# Engineering a nanobody against a fungal ATP/GTP-binding protein

The target was an ATP/GTP-binding protein from the leotiomyceta fungi, possibly a single domain of it. Its binding site lay mostly on helices, with contributions from loops, and combined hydrophobic surface with several acidic side chains.

Target sequence: MAAPEQQPSKPVIPDVLVPLLQRTEADPRPIVVMTCGIAGAGKSTLAKAIAASPHNFTRLSIDNILFSRHGLYGTDYPPSLLATYQDEADSIFHSETKSQLLEKINLVLDRAFYAKADRDEYRSLAEQAGARVVLVFLEASRDVLWRRIQQRKAAGRDADSALEIPEELLDSYLAGFERPVGEGEVVLQVA

The binder was a 123-residue nanobody (VHH), whose binding loops are called CDR1, CDR2 and CDR3.

Starting sequence: EVQLLESGGGEVQPGGSLRLSCAASGFTLKNFGMSWYRQAPGKQREWVSVIDVLDITNYAESVKGRFTISRDNAKNTLYLQMSSLRAEDTAVYYCAKGRGPLSGVSEKRYSYWGQGTLVTVKP

Predicted structure:
Amino acid sequence: MAAPEQQPSKPVIPDVLVPLLQRTEADPRPIVVMTCGIAGAGKSTLAKAIAASPHNFTRLSIDNILFSRHGLYGTDYPPSLLATYQDEADSIFHSETKSQLLEKINLVLDRAFYAKADRDEYRSLAEQAGARVVLVFLEASRDVLWRRIQQRKAAGRDADSALEIPEELLDSYLAGFERPVGEGEVVLQVA
Amino acid sequence: EVQLLESGGGEVQPGGSLRLSCAASGFTLKNFGMSWYRQAPGKQREWVSVIDVLDITNYAESVKGRFTISRDNAKNTLYLQMSSLRAEDTAVYYCAKGRGPLSGVSEKRYSYWGQGTLVTVKP
Repeated sequence: MAAPEQQPSKPVIPDVLVPLLQRTEADPRPIVVMTCGIAGAGKSTLAKAIAASPHNFTRLSIDNILFSRHGLYGTDYPPSLLATYQDEADSIFHSETKSQLLEKINLVLDRAFYAKADRDEYRSLAEQAGARVVLVFLEASRDVLWRRIQQRKAAGRDADSALEIPEELLDSYLAGFERPVGEGEVVLQVA
Repeated sequence: EVQLLESGGGEVQPGGSLRLSCAASGFTLKNFGMSWYRQAPGKQREWVSVIDVLDITNYAESVKGRFTISRDNAKNTLYLQMSSLRAEDTAVYYCAKGRGPLSGVSEKRYSYWGQGTLVTVKP
């Protein structure tokens, strides 16, 4: 029996999500996946896996919009400009979401969706455009999030890790995060 | 319940100084981005300054160098130190709580607002 060859690393879509990502004859509506979670929870990894799947999802990432326009926080622009650039990225993300919804395609909206008001706004946008929303909450302990943030930093900065996240900022995210409750969320536990 | 209470407004001569306070309750101020806005009579409300949880600040160009945003986390209070005041600074000043630790400039990034405090700079 031959030993298996080393396999390339591949993102995996959790089984609980797979049936939710399919348009069917019974429900042919376009599907909008909304990722939700704190930095380090794996939102971009999941969103990329969904976009690479045979379900024809287009990924829209708010972090990629900011990075592609302005680069790395602290390196390519001073920290004092982050608020302005986040506002710009949010505006572009909103406009692009509306534009993509007109195409009646499957979308994965890759952002934290930290506040319930933001989730409500985008759910409304999607449903008014005739789409079905799948809200995915990636839940992780503080220790898991911190470890993963540090691992991403050590691997080099890119669109998904452009903002440096000190421990104090992570703690503030945890303290202020508006966890989905009764929003129809699919909760994924992250190790 | 989240509440923001501004104080410290009043009348001042051109070139004068005032310090505005915003007492926060119902949340821990240090965990959120916070901003000051102002609205002059007959004008749209405009952003003045922001501070995030890492104490990174930014200012509208019209106030840069004259206004300083700060906070006292022990008192759960946000401040705006205003100096070199001009007639065009006359406005109602509002304190705003961000939806997260890193807030933007747009009003929609802010979930709660105070009732405001009036600053009048005499012509």

All structures and binding effects described here were predicted, and none were measured. Residues are numbered sequentially along each chain, without an antibody numbering scheme. In each round, a script edited the best design so far, called the reference, and the variant was compared with it.

## Round 1: S103W/V105Y

When S103W/V105Y was introduced into CDR3, the predicted complex was far weaker. Like the serine before it, W103 only grazed target A83 and Q86. Y105 settled against target A83 and T84 and made a backbone hydrogen bond to D87, but binder N31 lost its hydrogen bond to target S172. The added bulk may have shifted the binder, although neither edit could be blamed alone. The starting design remained the reference.

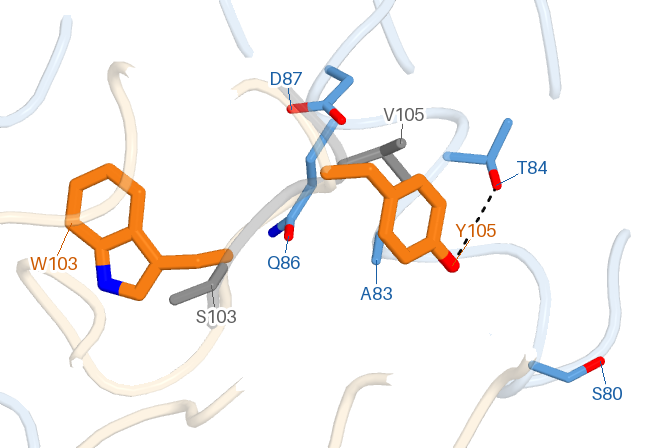
S103W/V105Y is shown with the old side chains in gray, the new ones in orange, and target S80, A83, T84, Q86 and D87 in blue. Only one of the repeated predictions is pictured each time, with dashes for its possible hydrogen bonds; only those that persist from model to model count as bonds in the text.

## Round 2: R99S

It was the R99S variant that was assessed next, and its predicted binding was stronger than that of the reference. In CDR3, arginine had rested against target A115, whereas serine only brushed Y114, A115 and G176. Binder L54 gained contact with target E168. Removing a long, charged side chain may have let the binder seat more comfortably. R99S was carried forward.

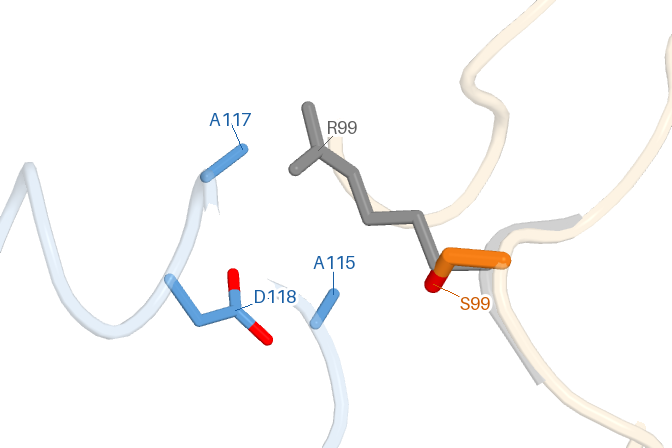
R99S is shown beside target A115, A117 and D118.

## Round 3: K108R

A charge-preserving edit in CDR3, K108R, greatly weakened predicted binding. In this reference, lysine made only marginal contact with target E121. Arginine formed salt bridges with target D90 and E121 and hydrogen-bonded to H94. Across the interface, however, binder N31 lost both its packing and its hydrogen bond with target S172, suggesting that the local gains came at the expense of the overall fit. K108 was kept.

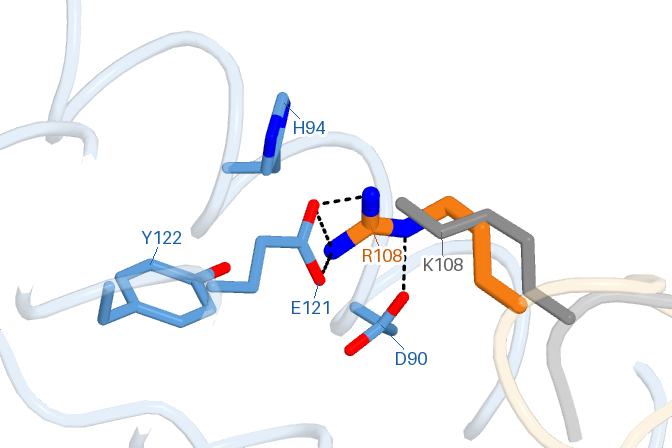
K108R is shown with target D90, H94, E121 and Y122.

## Round 4: V105Y

Incorporating V105Y without S103W reduced predicted affinity. Tyrosine preserved the backbone hydrogen bond to target D87 and added packing against T84, while binder L54 lost contact with target E168. A large ring at this CDR3 position seemed hard to accommodate without disturbing other contacts. The edit was dropped.

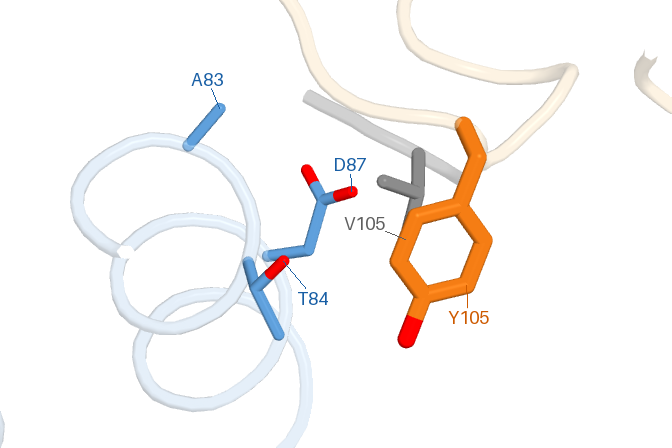
V105Y is shown beside target A83, T84 and D87.

## Round 5: V105K

The binder bearing V105K was predicted to hold the target far less well than the reference did. Lysine retained the backbone hydrogen bond to target D87 and lay against that residue, but formed no salt bridge. Binder L54 and I56 lost their respective contacts with target E168 and S80. A charge is costly to remove from water unless it finds a partner, which may have contributed here. Valine stayed.

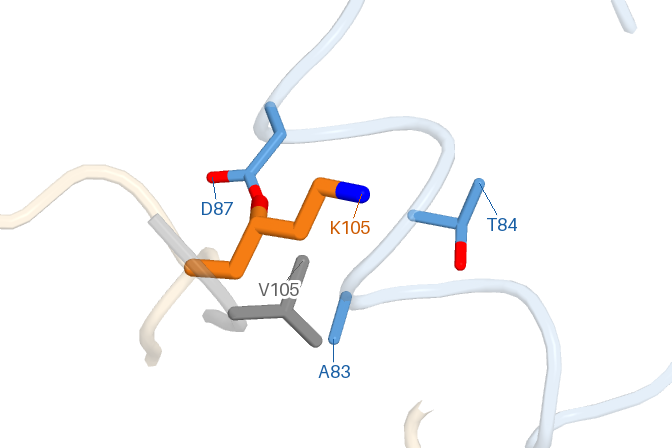
V105K is shown with target A83, T84 and D87.

## Round 6: N31D/G100S

When N31D/G100S was introduced, the modelled complex was tighter. In CDR1, aspartate kept the hydrogen bond that asparagine had made to target S172, along with the packing against S172 and A175. In CDR3, serine rested on target Y114, which glycine had scarcely reached, and binder R109 gained a hydrogen bond to the backbone of target Q86. Serine may have filled a small gap or steadied the loop, but the contributions of the two edits were not separated. Both entered the reference.

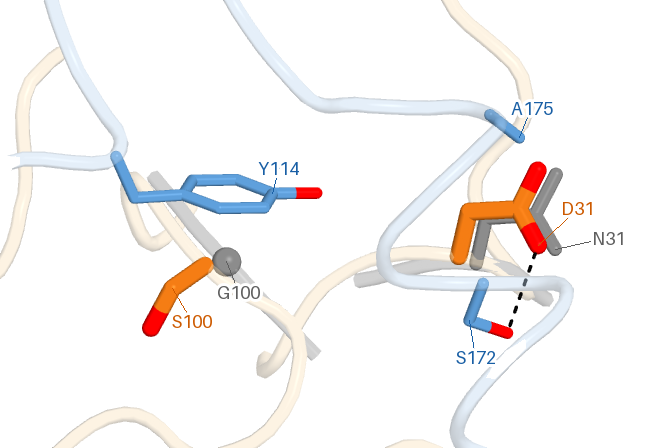
N31D/G100S is shown with target Y114, S172 and A175.

## Round 7: S100R

The next variant assessed was S100R, and its computed binding was weaker than that of the reference. Arginine maintained contact with target Y114 but brought a positive charge close to target R111. Binder L102 also lost contact with target L163, and binder R109 exchanged its hydrogen bond to target Q86 for a salt bridge with D90. Uncompensated repulsion or this wider rearrangement may have been responsible. S100 was retained.

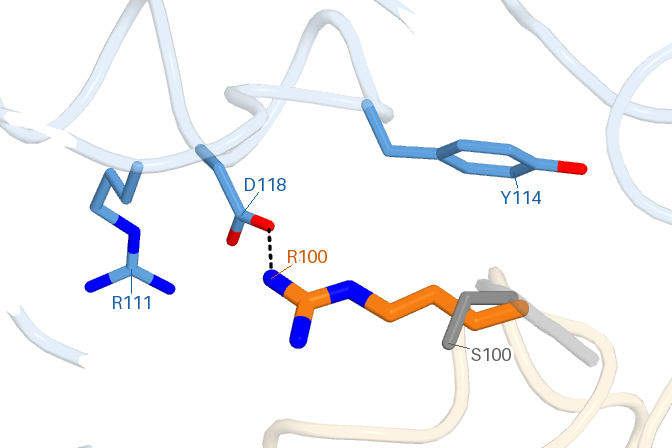
S100R is shown among target R111, Y114 and D118.

## Round 8: P101G

The CDR3 edit P101G greatly weakened predicted binding. Proline had nestled among target Y114, L169, S172 and Y173. Glycine gave up that packing and offered only a backbone hydrogen bond to S172. The likely costs were an unfilled, largely hydrophobic surface and a more flexible loop, since proline restricts the backbone and glycine frees it. The reference kept P101.

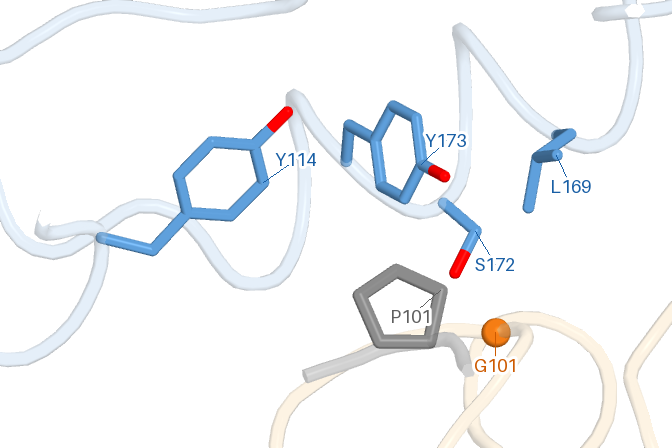
P101G is shown with target Y114, L169, S172 and Y173.

## Round 9: D52L

Incorporating D52L in CDR2 raised predicted affinity. Aspartate had made no stable target contact, and leucine only skimmed target L82 and A83. Its neighbours adjusted: binder V53 gained contact with target L169 and binder I56 with target Y73, although other packing was lost, including that of binder L102 on target L163. Replacing a charge beside hydrophobic surface plausibly helped, but the contacts alone did not settle the cause. D52L was carried forward.

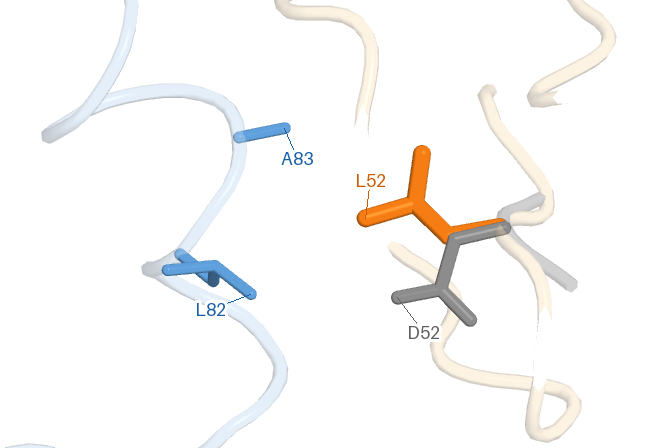
D52L is shown beside target L82 and A83.

## Round 10: S99N/V105I

The binder bearing S99N/V105I was predicted to bind about as well as the reference. Asparagine made firmer contact with target A115 than serine had. Isoleucine lay only loosely near target A83, T84 and D87, without the backbone hydrogen bond that valine had made. These CDR3 edits may have been individually neutral or may have offset each other. Neither was adopted.

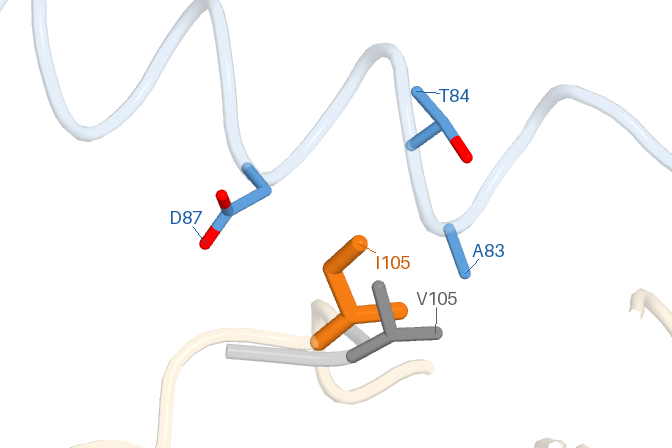
V105I is shown with target A83, T84 and D87.

## Round 11: D31S/S100E

When D31S/S100E was introduced, the predicted strength of the complex hardly changed. S31 still touched target S172 but lost the hydrogen bond to it and the contact with A175. E100 stayed against target Y114 while approaching the similarly charged D118. Target L169 lost contact with binder P101 and gained it with binder L54. The contacts did not explain why the apparent drawbacks were tolerated. The reference stood.

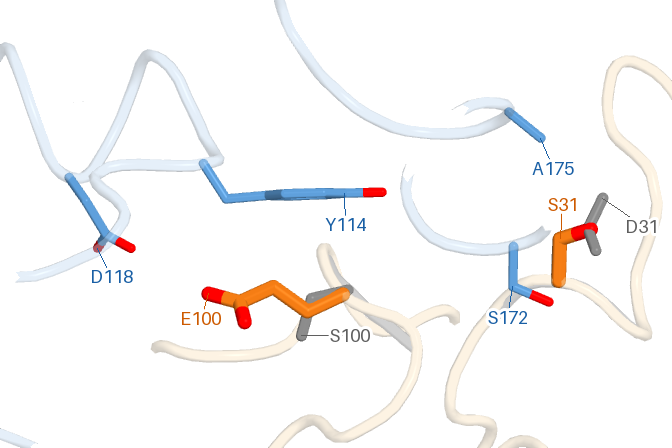
D31S/S100E is shown with target Y114, D118, S172 and A175.

## Round 12: S100K

It was S100K that was assessed here, and its modelled binding was on par with that of the reference. Lysine kept the contact with target Y114 and, like arginine in round 7, came close to target R111. Unlike arginine, it also formed a salt bridge with target D118, which may have balanced the repulsion, although the two were tested on different references. Serine stayed.

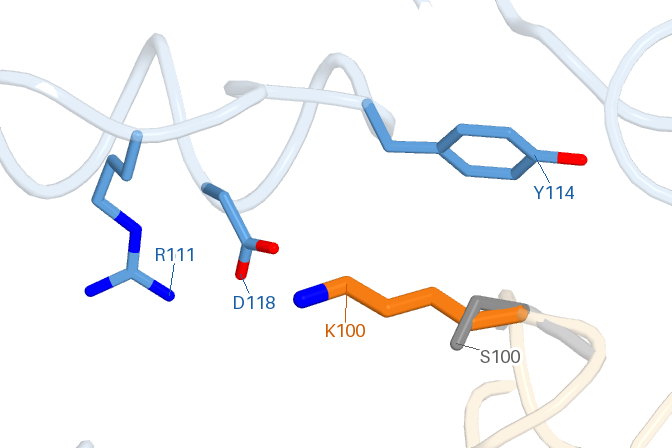
S100K is shown among target R111, Y114 and D118.

## Round 13: S100T

The conservative edit S100T left predicted binding much as it was. Threonine lay against target Y114 as serine had, while binder P101 lost contact with target L169. The extra methyl group brought no evident benefit, and the edit was not kept.

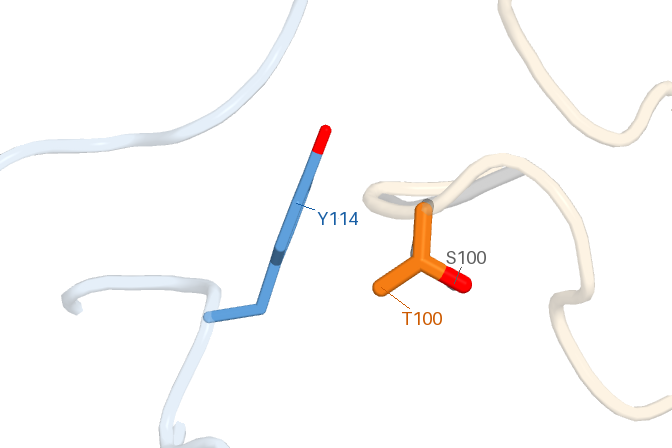
S100T is shown beside target Y114.

## Round 14: D31H

Incorporating D31H did not appreciably alter predicted affinity. Histidine reproduced the hydrogen bond to target S172 and the packing against S172 and A175. This suggested that the CDR1 position did not require a negative charge. D31 remained.

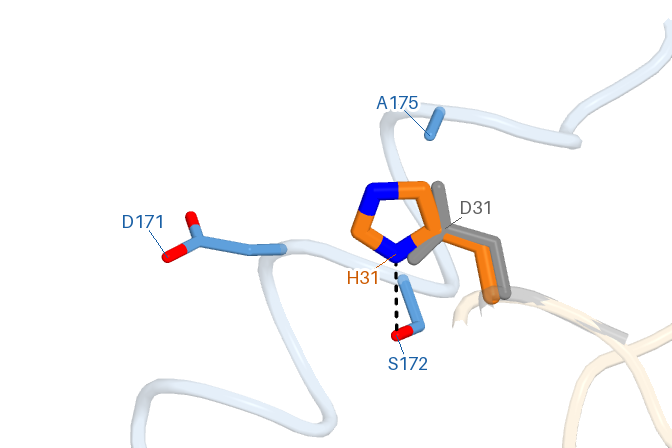
D31H is shown with target D171, S172 and A175.

## Round 15: L54W/R109K

The binder bearing L54W/R109K was predicted to bind far less well than the reference. In CDR2, leucine had contacted target P166 and E168, whereas tryptophan spanned Y73, P166 and L169. In CDR3, lysine paired with target D90 in place of arginine's partner, D118, and remained near target R111. Binder D31 lost contact with target A175. The larger ring, the relocated salt bridge or both could have caused the decline. Both edits were discarded.

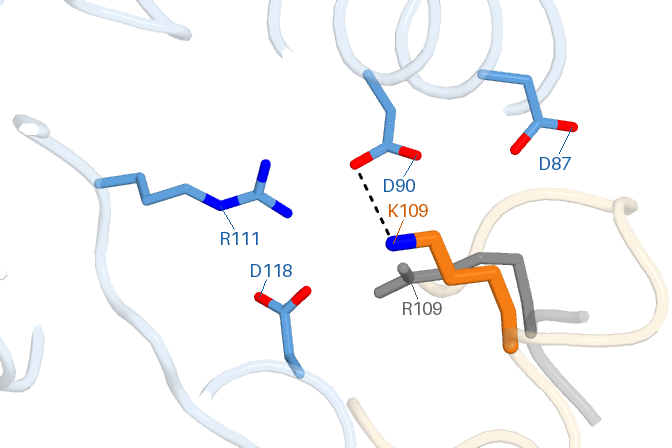
R109K is shown with target D87, D90, R111 and D118.

## Round 16: R109N

When R109N was introduced, the computed complex was about as tight as before. Asparagine gave up the salt bridge with target D118, but hydrogen-bonded to D87 and removed the positive charge near target R111. These effects may have cancelled. The reference kept R109.

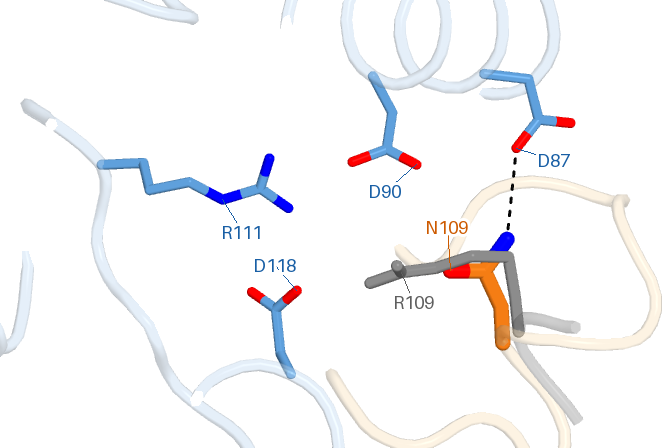
R109N is shown among target D87, D90, R111 and D118.

## Round 17: S106A

The variant assessed here was S106A, and its predicted binding was comparable to that of the reference. This CDR3 residue hydrogen-bonded to target D87 through its backbone, so alanine could do the same without a hydroxyl group. S106 was retained.

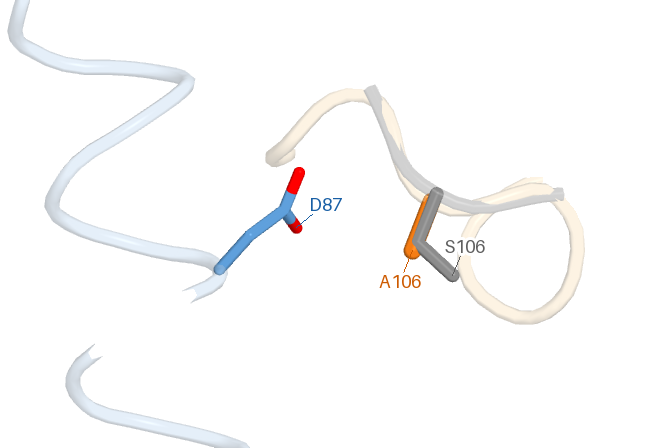
S106A is shown beside target D87.

## The resulting design

The best design carried N31D/D52L/R99S/G100S, accumulated in rounds 2, 6 and 9. Its predicted binding was far better than that of the starting nanobody, and its interface was modelled with confidence.

Final sequence: EVQLLESGGGEVQPGGSLRLSCAASGFTLKDFGMSWYRQAPGKQREWVSVILVLDITNYAESVKGRFTISRDNAKNTLYLQMSSLRAEDTAVYYCAKGSSPLSGVSEKRYSYWGQGTLVTVKP

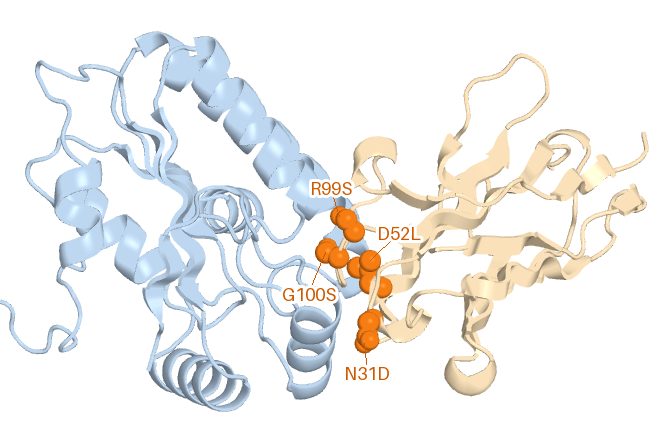
The whole final complex is shown with the target in pale blue, the binder in pale orange, and the side chains that differ from the start as orange spheres.

## What the target wanted from a binder

The predictions favored a compact hydrophobic centre. Binder P101 sat among target Y114, L169, S172 and Y173, with binder L102 against target L82 and L169. In CDR2, V53, L54 and I56 extended this packing, and leucine was preferred to aspartate at position 52.

Around that centre, the predictions favored modestly sized binder side chains: serine over arginine at 99, valine at 105, and a residue at 100 able to reach target Y114, for which serine sufficed. Binder position 31 accepted several polar residues against target S172. At the acidic edge, binder positions 105 and 106 engaged target D87 through the backbone, and binder K108 paired with target D90 and E121. Binder position 109 did about equally well with arginine or asparagine.

The binder edits that the predictions disfavored were P101G, S100R, K108R, V105Y and V105K, along with the pairs S103W/V105Y and L54W/R109K. Several of these gained local contacts while losing others farther away, so a side chain was best judged by its effect on the whole interface.